Target, a DNA methyltransferase from the Terrabacteria group (possibly a single domain): MDRALAARMLEVVQDIPPGRVATYGDVAARAGSASPRFAGWVLAHLSDETTPWHRVIRADGRLVAALREEQSRRLRTEGVPVDDGRVDLAHYRLRE

Starting antibody Fv: VH: QVQLQQSGADLVRPGASVKLSCTASGFTISRYIMHWVKQRPEQGLEWIGRINGQDGSIKYAPKFQDKATLTADTSSNTAYLQLSSLTSEDTAVYYCGRQHLGLSWGQGTTLTVSS VL: DIVMTQSQKLMSTSVGDRVSITCKASQIVGLHLAWYQQKPGQSPKPLIYLASVRHTGVPDRFTGSGSGTDFTLTINNVQSDDLADYFCLQYKNGPLTFGAGTKLELK

Predicted structure:
């Protein structure tokens, strides 16, 4: 496991502000990786209490099915609407 | 650069209260969990509690439940630790810390409780 | 509470030596383990996080290893500036808990 890359991905995620979302691809790209799949693994296995994993979603705007209820709750608390398991990326995606 | 600037050393009488401050620069405390830690030479480092800047939730170690009050002021980007009913056991260095892949620490505040 | 144990309180060494400082957790903390250096009158300086990732500016003679419950900080080619207290922190779960420290001194 590339722990340095994992650490950079966790840093990218930690810096996503409330009210915004990023895709797994966004997290990977900002960390210098082409692997959205590794970003997903990092969040699943290396998140701690402080990690705002709920702000990371699929490229199609959908939430992960297993996490949908909790992720929706956290996003809505931050002012991000979730409609039928989907976030409007055009409006809420983290910008450069 | 990320920095945590803590209030200066304080000398207080037993029974009083004190409010220690921790001002952040380079990040917004409302986006992180801020911790407070007590350090004494023979007792080492003790976690006091934390305040989650995102949702306002607070947790205390049981030992500090009736001693400490954590607050934060987003307009001044400052976290606070209030200690009440001070005794000589409260003489220590107090650190604030931002949790972001471990802790990054302020410079510490020395509190001396003396009769 | 997760108890962090550093079995050696004091280690004597010489400049140029290799030193290993251990830290054991009473429960699995995975990779959520950090190492700090502290000199008298100073705040802790971050060395390692995620058990093995060096903080920015930390020389590569400092290496961290381990996972789960057993962790090691290794200092290769010890310098006189490395004489300090070293302690671990688990940050998997609150309450955050710390090792009692290992003081490194010259022979």
């Amino acid at each position: 496991m590339d722990r340095a890359l994992a650490a950079r991905m966790l840093e990218v995620v930690q810096d996503i502000p409330p009210g915004r979302v990023a895709t797994y691809g966004d997290v990977a790209a900002r960390a210098g990786s082409a692997s959205p799949r590794f970003a997903g693994w990092v969040l699943a296995h290396l998140s701690d209490e402080t990690t705002p994993w709920h702000r990371v979603i699929r490229a199609d705007g959908r939430l992960v099915a297993a996490l949908r209820e909790e992720q929706s709750r956290r996003l809505r608390t931050e002012g991000v609407p979730v409609d039928d398991g989907r976030v409007d990326l055009a409006h809420y995606r983290l910008r450069e | 650069q990320v920095q945590l600037q803590q209030s200066g050393a304080d000398l207080v009488r037993p029974g009083a209260s004190v409010k220690l401050s921790c001002t952040a620069s380079g990040f917004t405390i409302s986006r992180y969990i801020m911790h407070w830690v007590k350090q004494r030479p023979e007792q080492g480092l003790e976690w006091i509690g934390r305040i989650n800047g995102q949702d306002g939730s607070i947790k205390y170690a049981p030992k500090f439940q009736d001693k400490a009050t954590l607050t934060a002021d987003t307009s001044s980007n400052t976290a606070y630790l209030q200690l009440s009913s001070l005794t000589s056991e409260d003489t220590a260095v107090y650190y604030c810390g931002r949790q972001h892949l471990g802790l990054s620490w302020g410079q510490g505040t020395t509190l001396t409780v003396s009769s | 509470d997760i108890v962090m144990t550093q079995s050696q309180k004091l280690m004597s060494t010489s400049v140029g030596d290799r030193v290993s400082i251990t830290c054991k957790a009473s429960q699995i903390v995975g990779l959520h383990l950090a190492w700090y250096q502290q000199k008298p009158g100073q705040s802790p300086k971050p060395l390692i996080y995620l058990a093995s990732v060096r903080h920015t500016g930390v020389p590569d003679r400092f290496t961290g290893s381990g996972s789960g419950t057993d962790f090691t900080l290794t200092i290769n080619n010890v310098q006189s500036d490395d004489l300090a207290d070293y302690f671990c922190l688990q940050y998997k779960n609150g309450p955050l808990t710390f090792g009692a420290g290992t003081k490194l001194e010259l022979k």

The site comprised a helical stretch from Arg3 to Asp15, the loop at Pro17 and Pro18, and a second patch from Leu46 to Arg55. Antibody residues carry H: or L: for the heavy or light chain, target residues have no prefix, and numbering is sequential along each chain. All structures and binding outcomes were computed predictions, not measurements.

The first step combined H:Tyr32Asn with H:His100Tyr, and predicted binding was essentially unchanged. The smaller asparagine in CDR-H1 gave up the tyrosine's contact with Gln14. In CDR-H3, the histidine had rested against Glu11 and Gln14, whereas the tyrosine kept Gln14 and hydrogen-bonded to Asp15. The starting design remained the parent sequence.

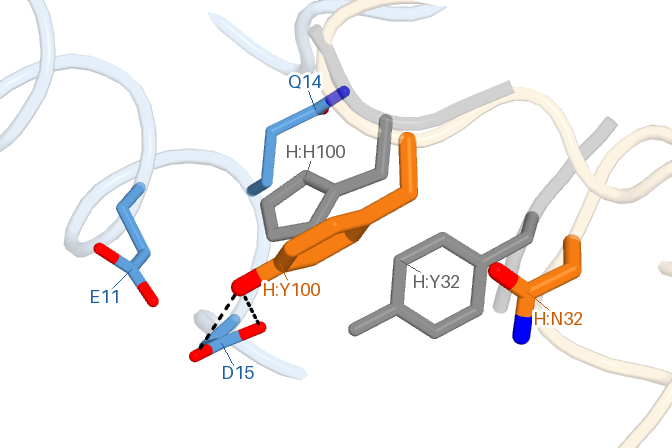
H:His100Tyr and H:Tyr32Asn near Glu11, Gln14 and Asp15, with old side chains in gray, new ones in orange and target residues in blue. Only one of the repeated predictions is pictured each time, with dashes for its possible hydrogen bonds; the description keeps to bonds found in a majority of the models.

H:His100Tyr alone also left predicted binding about the same. The ring again traded Glu11 for Asp15, while H:Arg31 lost touch with Pro17 and Pro18. Gains and losses may have cancelled, and the mutation was not kept.

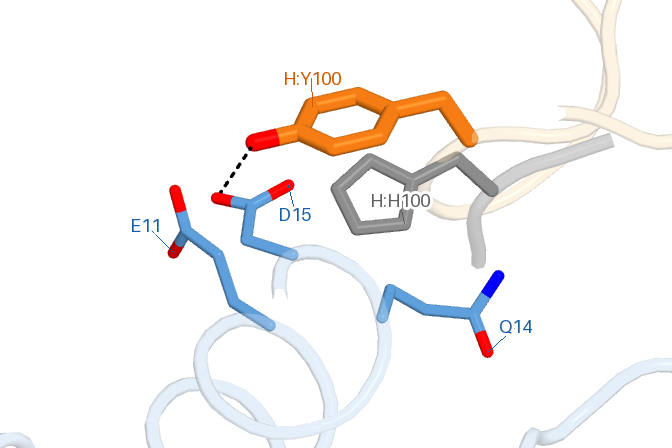
H:His100Tyr with Glu11, Gln14 and Asp15.

Together, H:Tyr32Asn, H:Gln54Leu, H:Leu101Val and H:Leu103Ile were predicted to strengthen binding. In CDR-H2, H:54 exchanged a hydrogen bond to Arg55 for nonpolar contact with Pro18. The shorter H:Val101 still reached Leu10 and Glu11, and the unchanged H:His100 gained a hydrogen bond to Asp15. H:Asn32 again let go of Gln14, and H:103 had no steady contact in either form. No single mutation could be credited, and all four entered the parent sequence.

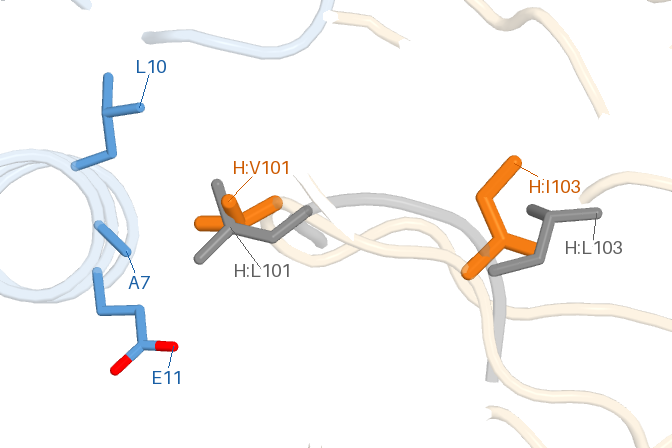
H:Leu101Val and H:Leu103Ile with Ala7, Leu10 and Glu11.

With H:Leu54Trp and L:Val53Thr, the antibody was predicted to bind more weakly. The tryptophan covered Pro17 as well as Pro18, but in CDR-L2 the threonine kept only Ala7 of the valine's two partners, losing Arg3. Neighbouring L:Ser52 also lost its nonpolar contact with Arg3. Looser packing around that arginine may have outweighed the added ring, and the pair was dropped.

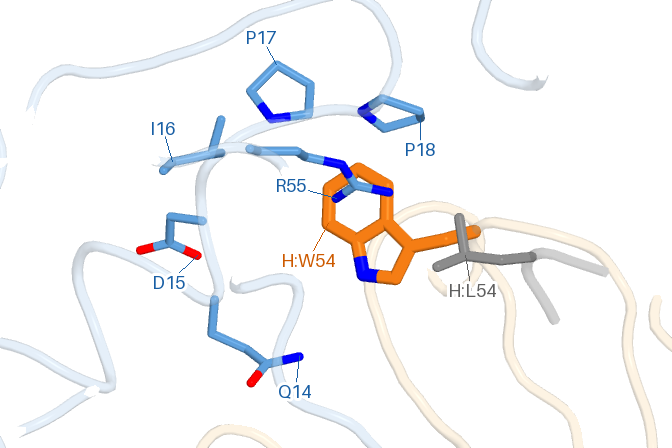
H:Leu54Trp beside the stretch from Gln14 to Pro18, and Arg55.

L:Leu31Gln with L:Ser52Thr was predicted to weaken binding sharply. The CDR-L1 leucine had lain against Arg3 and Leu46; glutamine retained Leu46 and hydrogen-bonded to Arg3. The threonine touched Arg3 without the serine's hydrogen bond, and the backbone of L:Gly66 lost its own bond to that residue. The new bond apparently could not replace the original arrangement, and neither mutation was kept.

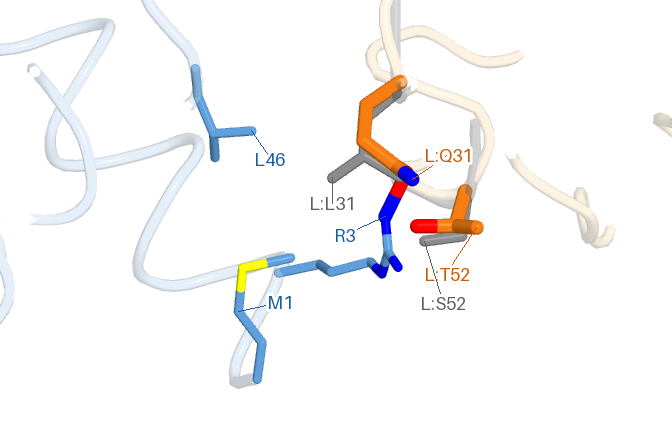
L:Leu31Gln and L:Ser52Thr with Met1, Arg3 and Leu46.

Predicted binding improved with H:Arg31Gln and L:Tyr49Trp. Glutamine held Pro18 but not Pro17, and removed a positive charge that had no salt-bridge partner on the target. At framework position L:49, tyrosine had touched Ala7 and hydrogen-bonded to Glu11; tryptophan lost that bond but spread across Ala7, Leu10 and Glu11. Both were carried forward, their separate effects unresolved.

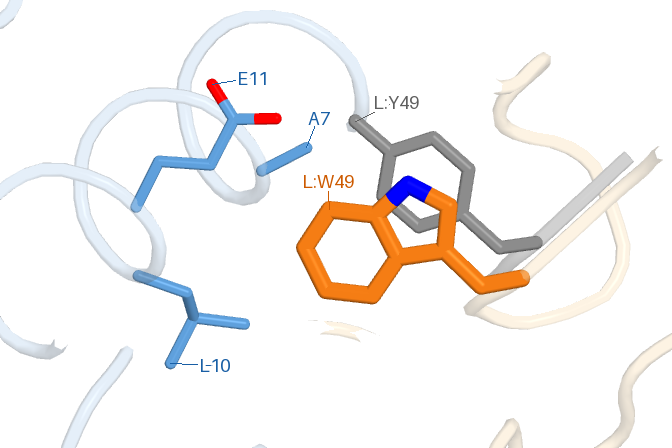
L:Tyr49Trp with Ala7, Leu10 and Glu11.

The next step, H:Thr28Pro with H:Ile33Gly, was predicted to stabilize the complex. H:28 made no steady target contact before or after, and glycine only grazed Thr50, which the isoleucine had pressed against. Nearby, however, H:Asn52 gained a hydrogen bond to the Glu49 backbone, and H:Leu54 settled against Thr50 and Pro52. Removing the branched side chain may have let CDR-H2 approach, although the proline could also have helped by shaping CDR-H1. Both joined the parent sequence.

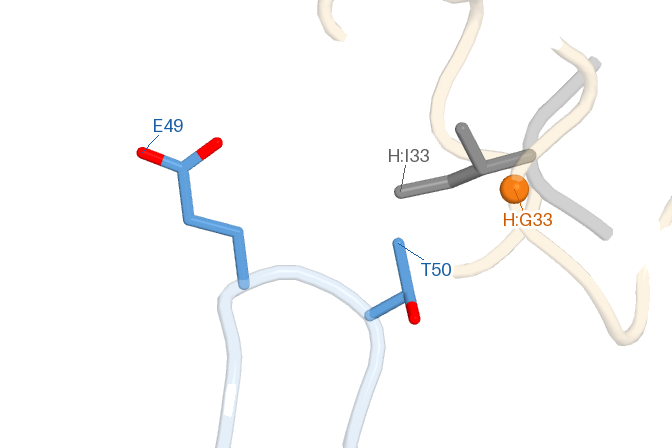
H:Ile33Gly with Glu49 and Thr50.

H:Asn52Ala and H:Gln99Ile reduced predicted binding. Alanine could not make the asparagine's bond to the Glu49 backbone, and isoleucine lost both the glutamine's hydrogen bond to Asp48 and its contact with Thr50. H:Leu54 also left Thr50 and Pro52. This polar loop seemed to need hydrogen-bonding partners, and the pair was set aside.

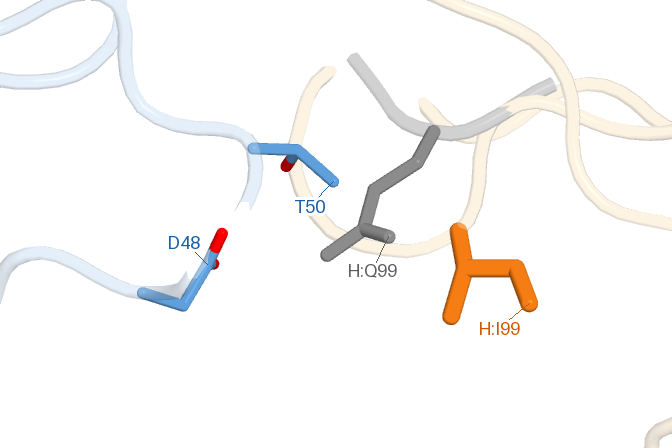
H:Gln99Ile with Asp48 and Thr50.

A large predicted loss of binding followed H:Arg50Ser with L:Leu50Trp. Serine removed the CDR-H2 salt bridge to Glu49. In CDR-L2, tryptophan added Ala6 and Leu46 to the leucine's contacts with Arg3, Ala7 and Leu10, but the backbone hydrogen bond to Arg3 disappeared. The lost charge pair, the bulkier ring or both could have been responsible, and neither mutation was retained.

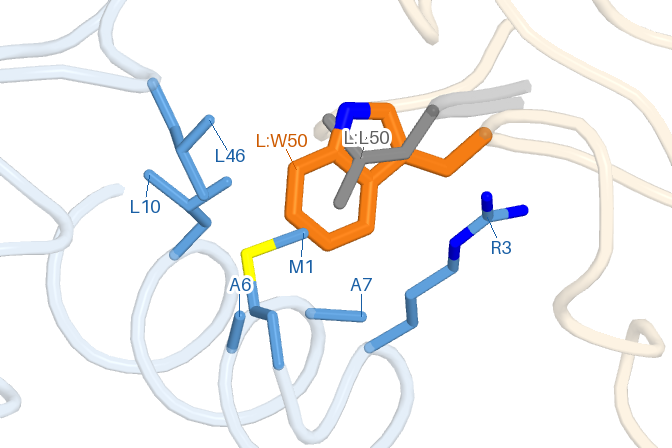
L:Leu50Trp among Met1, Arg3, Ala6, Ala7, Leu10 and Leu46.

The combination of H:Gln31Val, H:Arg50His, L:Leu31Gln and L:Ser52Asp was predicted to bind far more weakly. Valine added Pro17 to the Pro18 contact, and aspartate turned the serine's hydrogen bond to Arg3 into a salt bridge. Against this, histidine lost the Glu49 salt bridge, H:Asn52 and H:Leu54 released the same loop, and L:Gln31 bonded to Arg3 but left Leu46. These losses plausibly dominated, and the parent sequence stood.

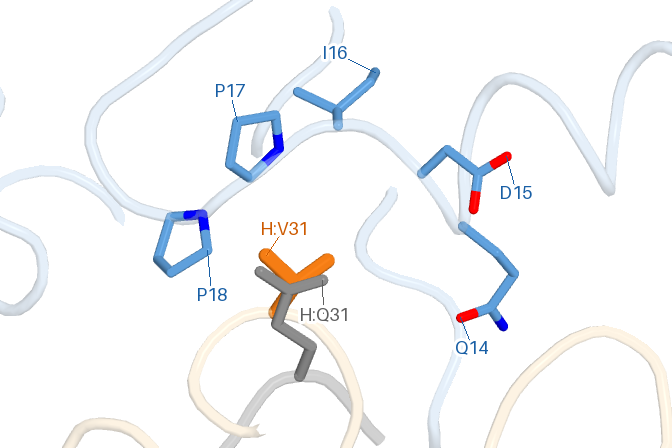
H:Gln31Val beside the stretch from Gln14 to Pro18.

L:Leu50Tyr on its own was predicted to destabilize the complex. Leucine had touched Arg3, Ala7 and Leu10, with a backbone hydrogen bond to Arg3, whereas tyrosine kept only Leu10. Adjacent L:Trp49 lost Ala7 too. A flat ring seemed to fit this helix face less well than a branched aliphatic chain, so leucine stayed.

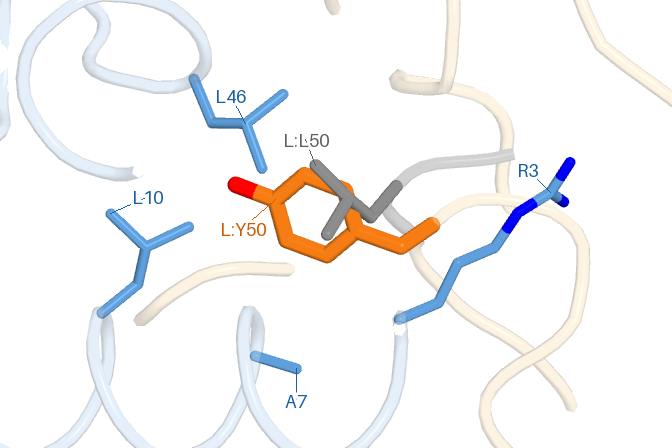
L:Leu50Tyr with Arg3, Ala7, Leu10 and Leu46.

H:Gln99Met alone greatly reduced predicted binding. Methionine is similar in length to glutamine but cannot donate a side-chain hydrogen bond. The bond to Asp48 vanished, leaving only glancing contact with Asp48 and Thr50. As with isoleucine earlier, a nonpolar residue here probably left the carboxylate without its partner, and glutamine was retained.

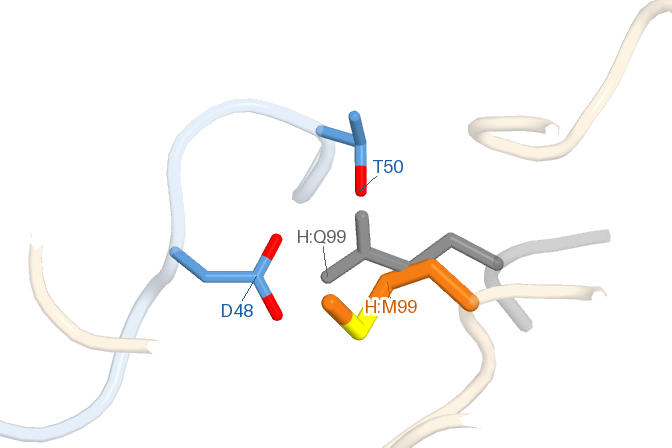
H:Gln99Met with Asp48 and Thr50.

The reversion L:Trp49Tyr was predicted to bind more tightly. Tyrosine gave up the tryptophan's wider coverage of Leu10 and Glu11, kept Ala7 and restored the hydrogen bond to Glu11. Elsewhere, the H:Gln31 backbone replaced that of H:Val101 in bonding to Gln14. A well-placed hydroxyl appeared to be worth more than extra surface. This also suggested that H:Arg31Gln had driven the earlier paired gain, though the background had since changed. Tyrosine returned to the parent sequence.

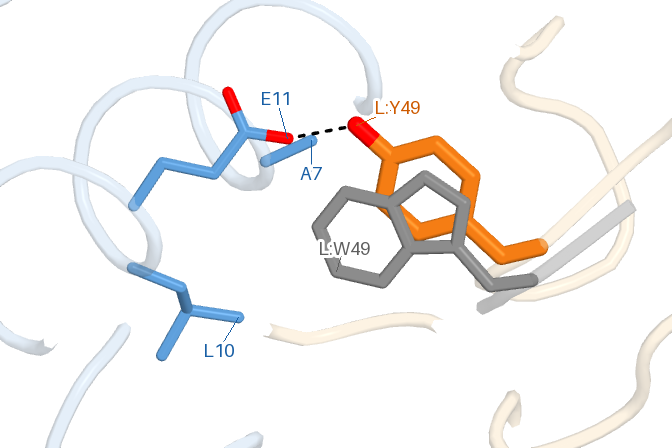
L:Trp49Tyr with Ala7, Leu10 and Glu11.

H:Gln31Asn, H:His100Tyr, L:Leu50Tyr and L:Ala51Trp together were predicted to weaken binding greatly. The shorter asparagine kept the backbone bond to Gln14 but lost Pro18, while H:Tyr100 preserved the histidine's contacts and lay more fully against Asp15. L:Tyr50 moved from Ala7 to Leu10 and bonded to the Leu46 backbone. L:Trp51 pressed against Arg3, which alanine had hardly reached, and both L:Ser52 and L:Gly66 lost their hydrogen bonds to it. Crowding around Arg3 was a plausible cause, and all four were discarded.

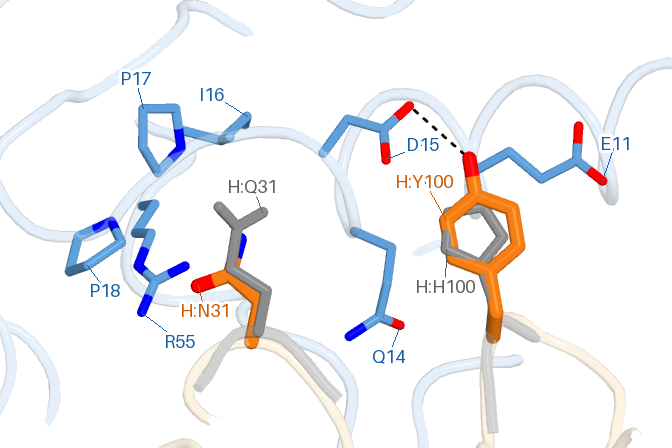
H:Gln31Asn and H:His100Tyr with Glu11, the stretch from Gln14 to Pro18, and Arg55.

Predicted binding fell steeply with H:Asn32Asp and L:Leu50Phe. Aspartate, like asparagine, only brushed Gln14. Phenylalanine kept Ala7 and added Leu10, while H:His100 lost Glu11. These small contact changes did not explain so large a drop, although a new negative charge facing an acidic helix may have contributed. The parent sequence was unchanged.

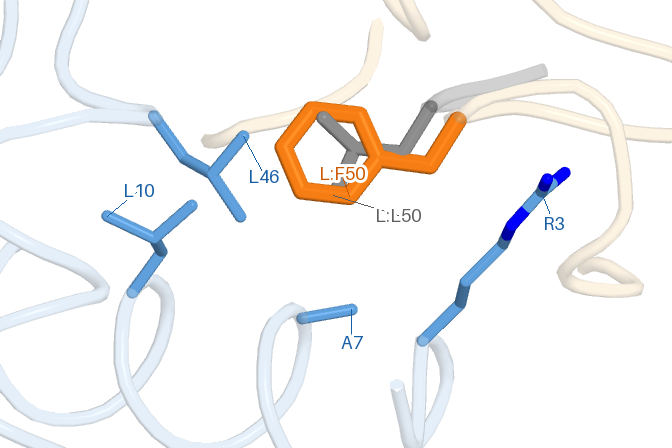
L:Leu50Phe with Arg3, Ala7, Leu10 and Leu46.

H:Gly33Leu with L:His32Arg was predicted to destabilize the complex. In CDR-L1, arginine kept the histidine's hydrogen bond to the Leu46 backbone and traded nonpolar contact with Leu46 for a salt bridge to Asp48. The leucine leaned on Thr50, but H:Asn52 lost both Thr50 and its bond to Glu49. This fitted the idea that bulk at H:33 holds CDR-H2 away, and the pair was not kept.

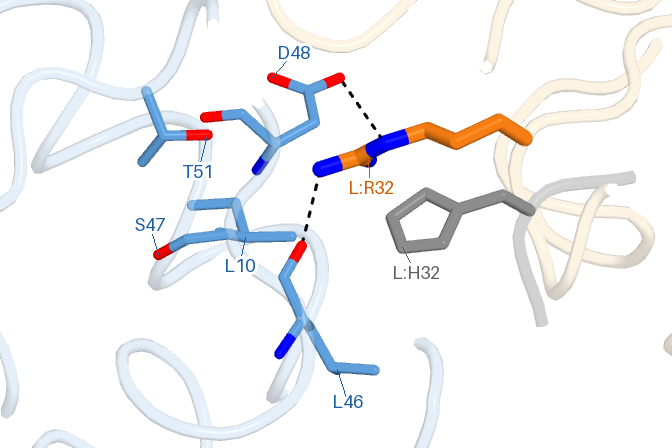
L:His32Arg with Leu10, Leu46, Ser47, Asp48 and Thr51.

With H:Asn32Arg and L:Leu50Phe, the antibody was predicted to bind much more weakly. Arginine reached further than asparagine, bonding to the Gln14 backbone and forming a salt bridge with Asp15, but H:His100 lost its own bond to Asp15. Phenylalanine shifted from Ala7 to Leu10 and Leu46, and L:Leu31 lost Leu46. Similar losses with opposite charges at H:32 pointed toward the shared phenylalanine, without isolating it. Neither mutation was adopted.

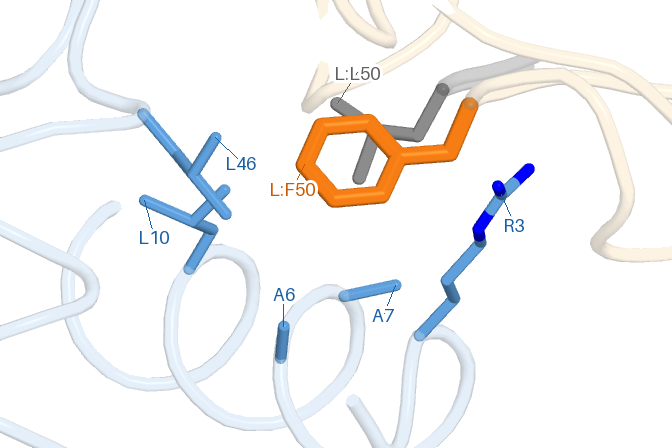
L:Leu50Phe with Arg3, Ala6, Ala7, Leu10 and Leu46.

The best design was the parent sequence left by the L:Trp49Tyr reversion: VH: QVQLQQSGADLVRPGASVKLSCTASGFPISQNGMHWVKQRPEQGLEWIGRINGLDGSIKYAPKFQDKATLTADTSSNTAYLQLSSLTSEDTAVYYCGRQHVGISWGQGTTLTVSS VL: DIVMTQSQKLMSTSVGDRVSITCKASQIVGLHLAWYQQKPGQSPKPLIYLASVRHTGVPDRFTGSGSGTDFTLTINNVQSDDLADYFCLQYKNGPLTFGAGTKLELK

It carried H:Thr28Pro, H:Arg31Gln, H:Tyr32Asn, H:Ile33Gly, H:Gln54Leu, H:Leu101Val and H:Leu103Ile, with the original light chain. It was predicted to bind far more tightly than the start, and its interface was modelled with confidence.

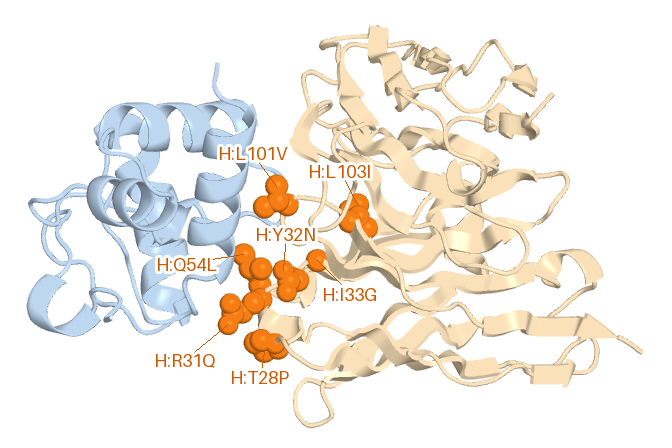
The whole final complex, with the target in pale blue, the antibody in pale orange and side chains that differ from the start as orange spheres.

Overall, the predictions favored polar partners for the target's acidic loop: glutamine at H:99 for Asp48, and H:Arg50, H:Lys59 and H:Asn52 around Glu49, with glycine at H:33 apparently leaving room for H:Leu54 to reach Thr50 and Pro52. Along the helix, they favored hydrogen bonds from L:Tyr49 to Glu11, H:His100 to Asp15 and the H:Gln31 backbone to Gln14, beside compact aliphatic side chains at H:101, L:50 and L:53. Arg3 was best held by L:Ser52 and the L:Gly66 backbone, with L:Leu31 and L:His32 covering Leu46. The changes to avoid were nonpolar residues at H:99, aromatic rings at L:50 and, on evidence from combined mutations only, losing H:Arg50 or disturbing the residues around Arg3. Extra surface or a new salt bridge did not improve predicted binding when established hydrogen bonds were lost with it, with the possible exception of the step that introduced L:Trp49, a change later reversed to advantage.